# Nanobody swaps against a Rap1a/Tai family immunity protein

The target, a Rap1a/Tai family immunity protein from Bradyrhizobium: MTKTIMLTALALALLTTETLAQTSTGGIQRYVSADTLHEWCERKDIRATYYVAGVLDALMLNANNAPVCLPAESTLTQARDVVCKYLRENPAKRRYNTASSVWSAQSEAWPCKQ

The starting nanobody: QVQLVESGGGLVQAEGSLRLSCLVSGDIFEIFLAGWYRQAPGKQREFVARILGDGNTAYADSVRGRFTISKDNSKKTLYLQMGSLQPEDTAVYYCRLADLGDYWGQGTQVTVSS

Modelled complex:
Amino acid sequence: MTKTIMLTALALALLTTETLAQTSTGGIQRYVSADTLHEWCERKDIRATYYVAGVLDALMLNANNAPVCLPAESTLTQARDVVCKYLRENPAKRRYNTASSVWSAQSEAWPCKQ
Amino acid sequence: QVQLVESGGGLVQAEGSLRLSCLVSGDIFEIFLAGWYRQAPGKQREFVARILGDGNTAYADSVRGRFTISKDNSKKTLYLQMGSLQPEDTAVYYCRLADLGDYWGQGTQVTVSS
């Protein structure tokens, strides 16, 4: 079953959280697009904050991949604001994977050993 | 099915240079992470460099300033330019790509003689 939520997300923001899964011949599609996250940012929707938290928590659990350098004093609100600014200022970059963009925004704000 | 094939390894003298290539075949959606890892004899595999969907890069301390990761999306190829090579850089180098799945190449040997 395929659900497309991008055009209706604005009108249904308070009513539903939709999970899209399409199987049979392909794998799970990406659930949240960069355009969707950007819209949540612009509306000051709390879902932007929780999405960013979820991505960053998952990145930190996978320490054997590549370093994630978040300062101990950074806050979730700051991390959300960094991601939202990145998306607002870089419309052309909204075509990339959303979780990758969350990581890129965080890395630009808090570079590892630069 | 995604497959990664490394090339460009070999024997090189200290202070020399090599360029590794990783050709990606198969269906790729949105790149979350691409990178290079290495494993020296008797050691655990370690992070070398990674590049995110938007081109953001990060490097291990031991290679920063000497190695450069890059990608060419049109050729579906990931690169590692290695300069100022030292005997300590001797290892099997693996490319990695994560999108919806997590894929690794078979590895290519780099040997740096003193």

The site is largely helical, with the target's S100, W103, S104 and S107 along one stretch and loop residues such as R30, N65 and N97 around it. Residues are numbered sequentially along each chain, not by an antibody scheme.

Every structure here is a model, and every verdict on binding is a prediction drawn from the modeled interface, not a measurement. Each step is compared with the incumbent, the best design so far, which changes only when a variant beats it.

## R50K/L52K

What happens when two CDR2 positions become lysine?

The variant is predicted to bind far worse. In the incumbent, R50 and L52 both rest against the target's W103, with R50 also hydrogen-bonding to the target's S107 and L52 touching its S104. The variant cannot be placed reliably. Lysine lacks arginine's flat guanidinium group, and at 52 it probably brings charge into a spot suited to a hydrocarbon.

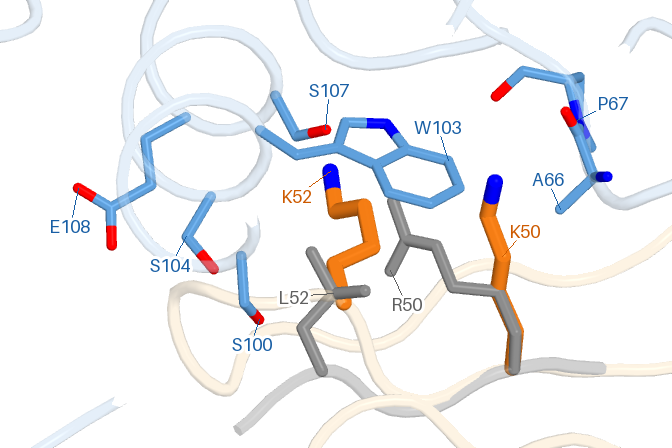
R50K/L52K on the incumbent's pose near the target's W103, S104 and S107, with old side chains gray, new ones orange and target residues blue. Here and below, any dashes link polar atoms that lie close in one sampled model; the discussion ignores those that don't recur across predictions.

## R50W/L52N

How do tryptophan and asparagine fare at the same positions?

This pair is computed to be unfavorable, though less severely, and its placement is uncertain. Tryptophan offers a flat surface but may not reproduce R50's bond to the target's S107. Asparagine is a polar substitute for the leucine against the target's W103.

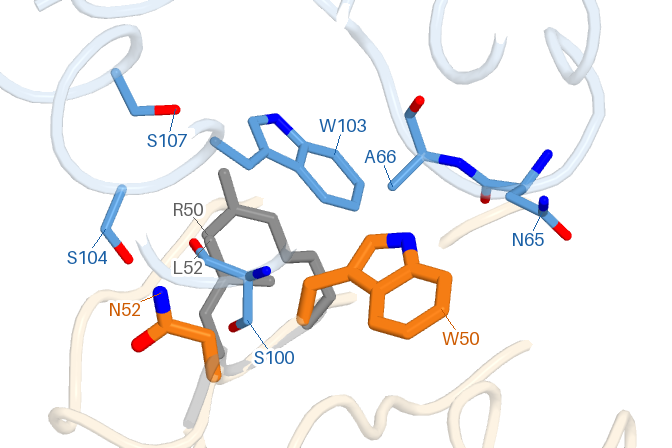
R50W/L52N on the incumbent's pose, beside the target's W103, S104 and S107.

## L33I/G53S

What follows from isoleucine in CDR1 and serine in CDR2?

Predicted binding is far worse, with no dependable pose. The binder's L33 contacts the target's W103, and isoleucine branches closer to the backbone, which could alter that fit. The binder's G53 bonds through its backbone to the target's S100, an approach that a side chain might obstruct.

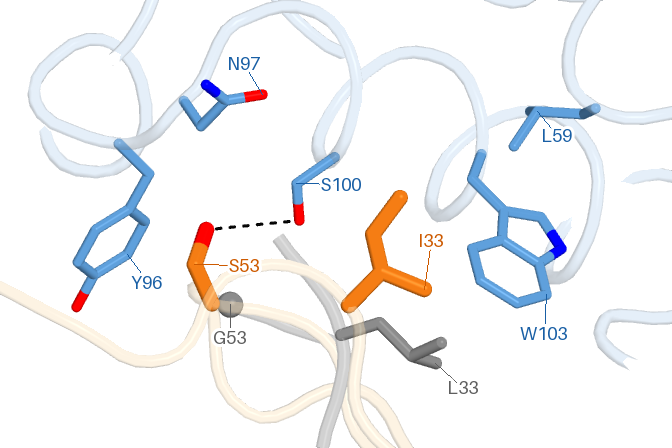
L33I/G53S with the target's L59, S100 and W103.

## L52F/G53Y

How does CDR2 take two adjacent aromatic rings?

The swaps are computed to be strongly unfavorable. The incumbent's L52 and G53 lie directly against the target's helix, at S100, W103 and S104. Two rings may need more room than exists there, although the model is too uncertain to show a clash.

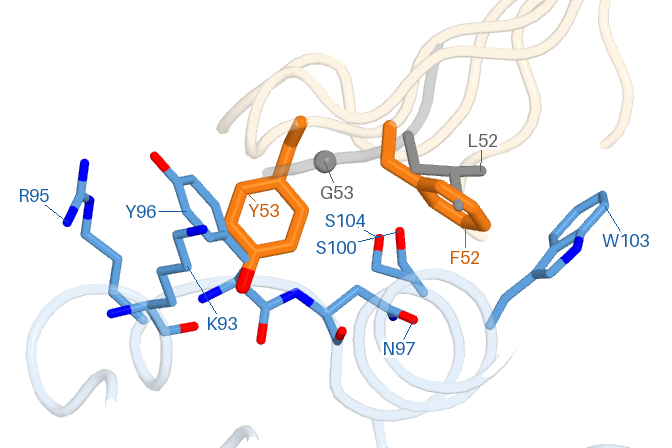
L52F/G53Y on the incumbent's pose, near the target's Y96, S100 and W103.

## N56Q/R96E

What does a longer amide in CDR2 do alongside a charge reversal in CDR3?

The design is predicted to bind much worse and has no settled orientation. The binder's N56 lies against the target's S104, while its R96 only grazes the target's N62. These modest contacts do not explain so large a loss.

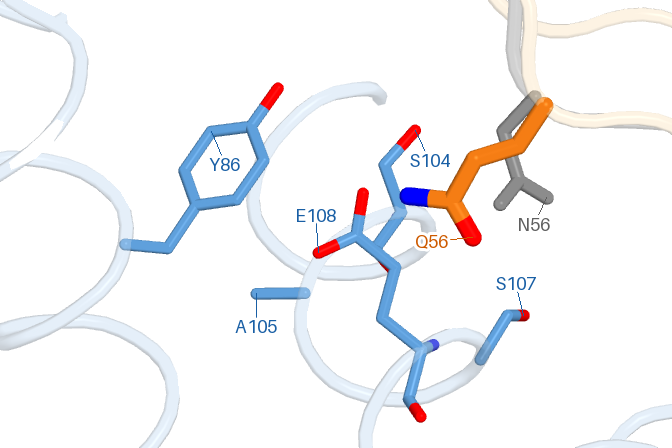
N56Q on the incumbent's pose, near the target's Y86, S104 and E108.

## L33I/R96H

What if isoleucine at 33 is paired with histidine at 96?

The result is computed to be highly unfavorable, and no trustworthy pose emerges. Histidine is shorter than arginine and mostly neutral. L33I has now appeared in two losing pairs, suggesting a poorer fit against the target's W103, but either partner could also be responsible.

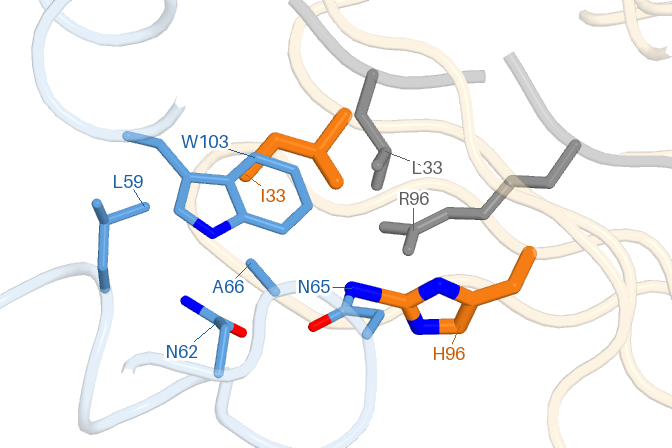
L33I/R96H with the target's L59, N62 and W103.

## F32I/R50G

How do smaller residues at CDR1 position 32 and CDR2 position 50 perform?

They are predicted to bind far worse, leaving the docking unresolved. The binder's F32 nestles among the target's L59, N97, A99, S100 and W103, a space isoleucine probably fills less well. Glycine removes the whole side chain with which R50 reaches the target's W103 and S107.

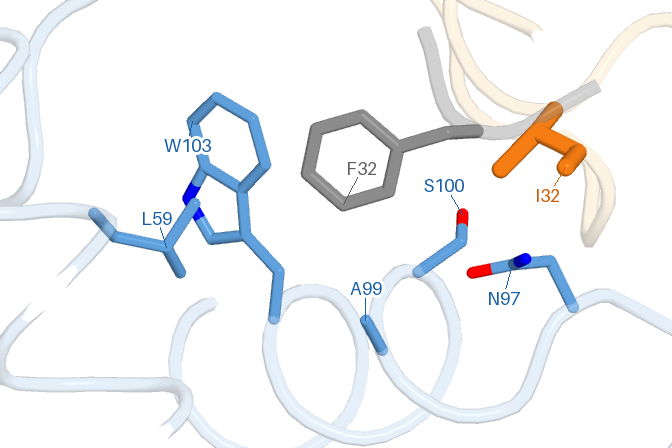
F32I on the incumbent's pose, among the target's L59, A99, S100 and W103.

## I31H/L52W

What comes of histidine in CDR1 with tryptophan in CDR2?

The combination is computed to be very unfavorable. The binder's I31 only brushes the target's N97 and S100, whereas L52 sits against its W103 and S104. Tryptophan may be the wrong shape for that space, but without a credible pose this remains an inference.

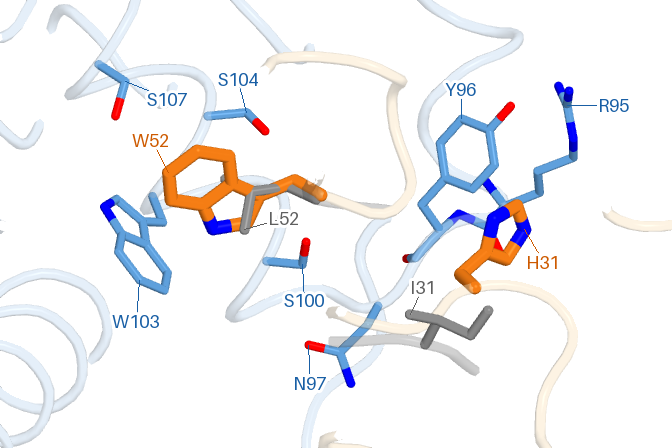
I31H/L52W on the incumbent's pose, near the target's N97, S100 and W103.

## F29S/A58N

What is the effect of polar residues at CDR1 position 29 and CDR2 position 58?

The variant is predicted to bind far worse and cannot be positioned with confidence. Neither F29 nor A58 of the binder touches the target consistently, so lost contacts offer no explanation.

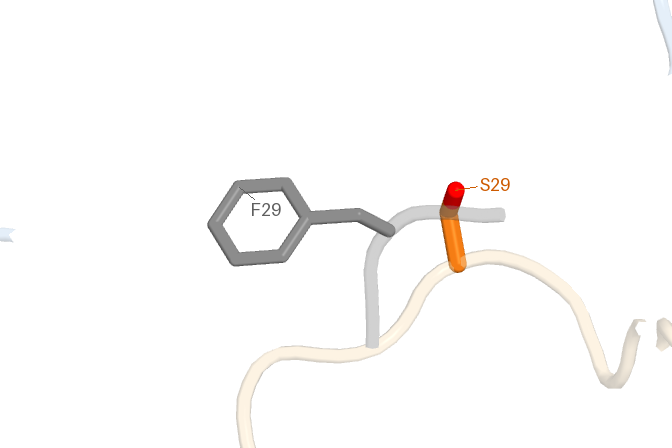
F29S on the incumbent's pose, with no target residue close enough to draw.

## L52G/N56E

How does CDR2 respond to glycine at 52 and glutamate at 56?

This step is computed to be strongly unfavorable, with the binding mode in doubt. Glycine gives up leucine's contact with the target's W103 and S104. Glutamate adds negative charge where the binder's D54 is already close to the target's E108, so repulsion may contribute.

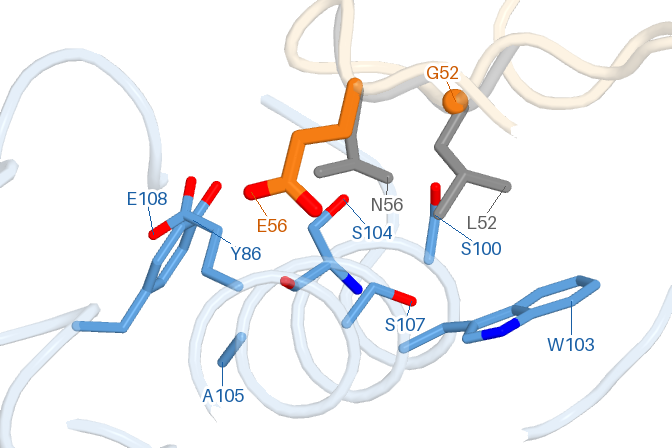
L52G/N56E on the incumbent's pose, near the target's W103, S104 and E108.

## I31Y/L52H

What do tyrosine at 31 and histidine at 52 bring?

Binding is predicted to be much worse, again without a reliable pose. Tyrosine adds bulk at a position that only skims the target. Histidine sets a polar ring where leucine meets the target's W103. Small, large and polar replacements for L52 have all lost, hinting that both shape and nonpolar character matter.

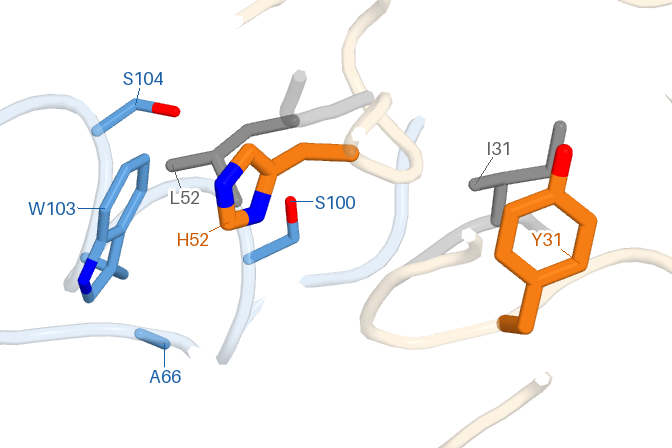
I31Y/L52H with the target's S100, W103 and S104.

## F29S/L33F

What happens when CDR1 loses a phenylalanine at 29 and gains one at 33?

The design is predicted to bind better and becomes the incumbent. The binder's S29 hydrogen-bonds to the target's Q29, where F29 had no steady partner. F33 keeps the contact with the target's W103, plausibly offering it a broader surface, and the binder's R64 gains contact with the target's Q114.

Neither swap is isolated. Still, F29S also appeared in the losing pair with A58N, so its outcome depends on what accompanies it.

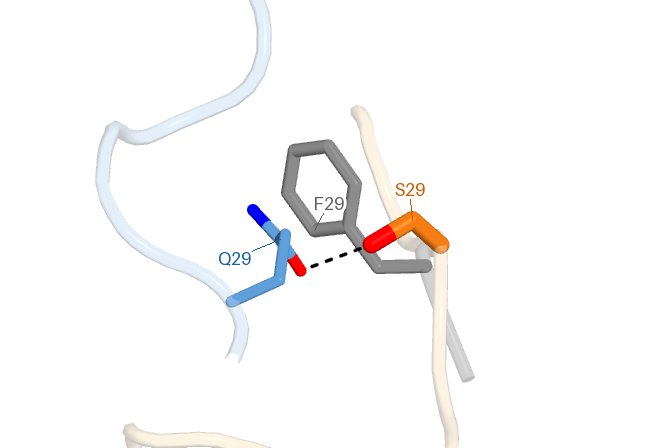
F29S beside the target's Q29.

## E30K/L100V

With F29S/L33F carried forward, how does a CDR1 charge reversal fare alongside a smaller CDR3 residue?

The pair is computed to be favorable, giving a new incumbent. The binder's E30 had a salt bridge with the target's R30 and a hydrogen bond to its N97. K30 instead bonds to both through its own backbone, and also to the backbone of the target's R95. The binder's V100 keeps L100's contact with the target's Q29 but loses the one with I28.

Elsewhere, the binder's D99 now forms a salt bridge with the target's R30, which may make up for the lost one. The binder's F33 and F47 also pick up contacts with the target's N64 and N65, respectively. Credit belongs to the pair, and both swaps are kept.

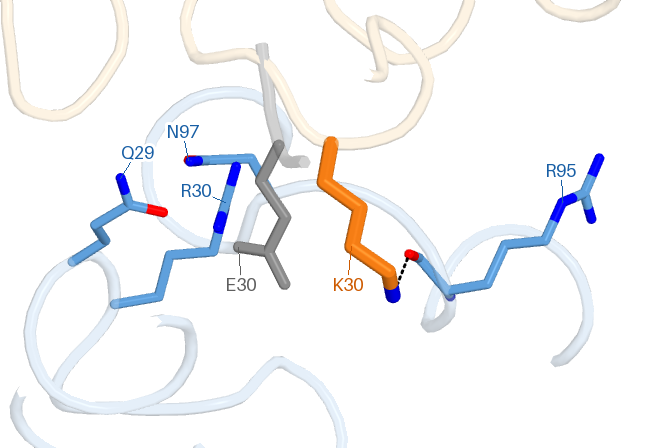
E30K with the target's Q29, R30, R95 and N97.

## G53S/R96E

How does this incumbent take serine at 53 and glutamate at 96?

It is predicted to bind far worse, and its pose becomes uncertain. The incumbent's R96 now lies against the target's N64 and hydrogen-bonds to it, a role the shorter, acidic glutamate may not fill. Serine could again disturb the binder's backbone bond to the target's S100.

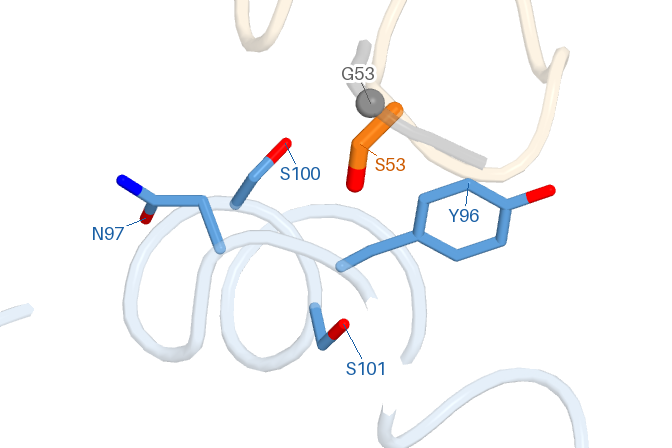
G53S on the incumbent's pose, near the target's Y96, N97 and S100.

## R50W/R96L

What if two arginines become hydrophobic residues?

The exchange is computed to be highly unfavorable, with no convincing placement. The binder's R50 and R96 hydrogen-bond to the target's S107 and N64, respectively. Leucine's side chain cannot make such a bond, and tryptophan's single donor is probably poorly placed for one.

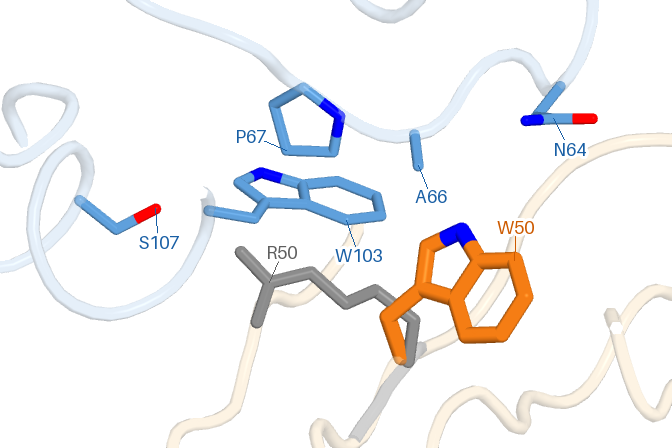
R50W on the incumbent's pose, near the target's P67, W103 and S107.

## L52P/R96N

How do proline in CDR2 and asparagine in CDR3 compare with the incumbent?

They are predicted to bind far worse, and the model finds no secure arrangement. Proline has less reach toward the target's W103 than leucine and may distort the backbone beside the binder's G53. Asparagine can form hydrogen bonds but may fall short of the target's N64.

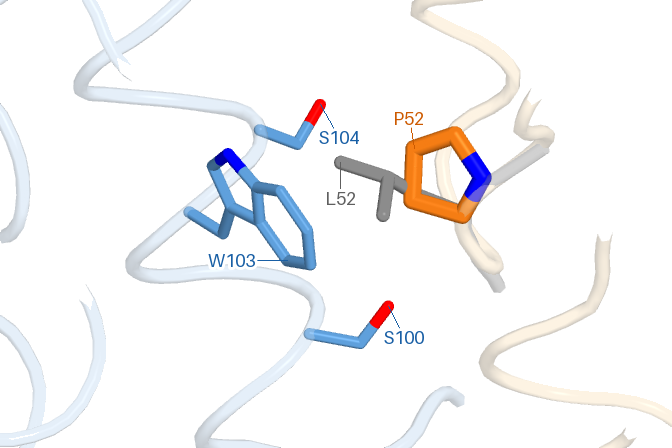
L52P on the incumbent's pose, beside the target's S100, W103 and S104.

## The resulting design

The best design overall carries F29S/E30K/L33F/L100V. It is predicted to bind far better than the start, with a confidently modeled interface.

Its sequence: QVQLVESGGGLVQAEGSLRLSCLVSGDISKIFFAGWYRQAPGKQREFVARILGDGNTAYADSVRGRFTISKDNSKKTLYLQMGSLQPEDTAVYYCRLADVGDYWGQGTQVTVSS

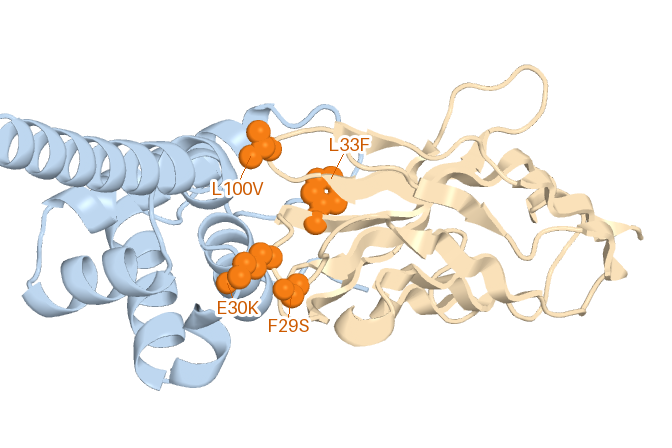
The whole final complex, with the target pale blue, the binder pale orange and side chains that differ from the start as orange spheres.

## What this target wants

The predictions favor surrounding the target's W103 with phenylalanines at binder positions 32 and 33, arginine at 50 and leucine at 52. They favor glycine at 53, whose backbone bonds to the target's S100, and long hydrogen-bond donors at 50 and 96, where arginines reach the target's S107 and N64.

Around this core, the binder's K30 bonds to the target's R30, R95 and N97, its acidic D99 pairs with the target's R30, and its small, nonpolar V100 meets the target's Q29. The binder's D54 bonds to the target's Y86 and S104, while its framework aromatics Y37 and F47 cover the target's loop from N64 to P67.

The predictions argue against replacing the binder's R50, L52 or R96, adding a side chain at 53, or using isoleucine at 32 or 33. Because every swap came in a pair, these are patterns across combinations, and no single residue's contribution is established.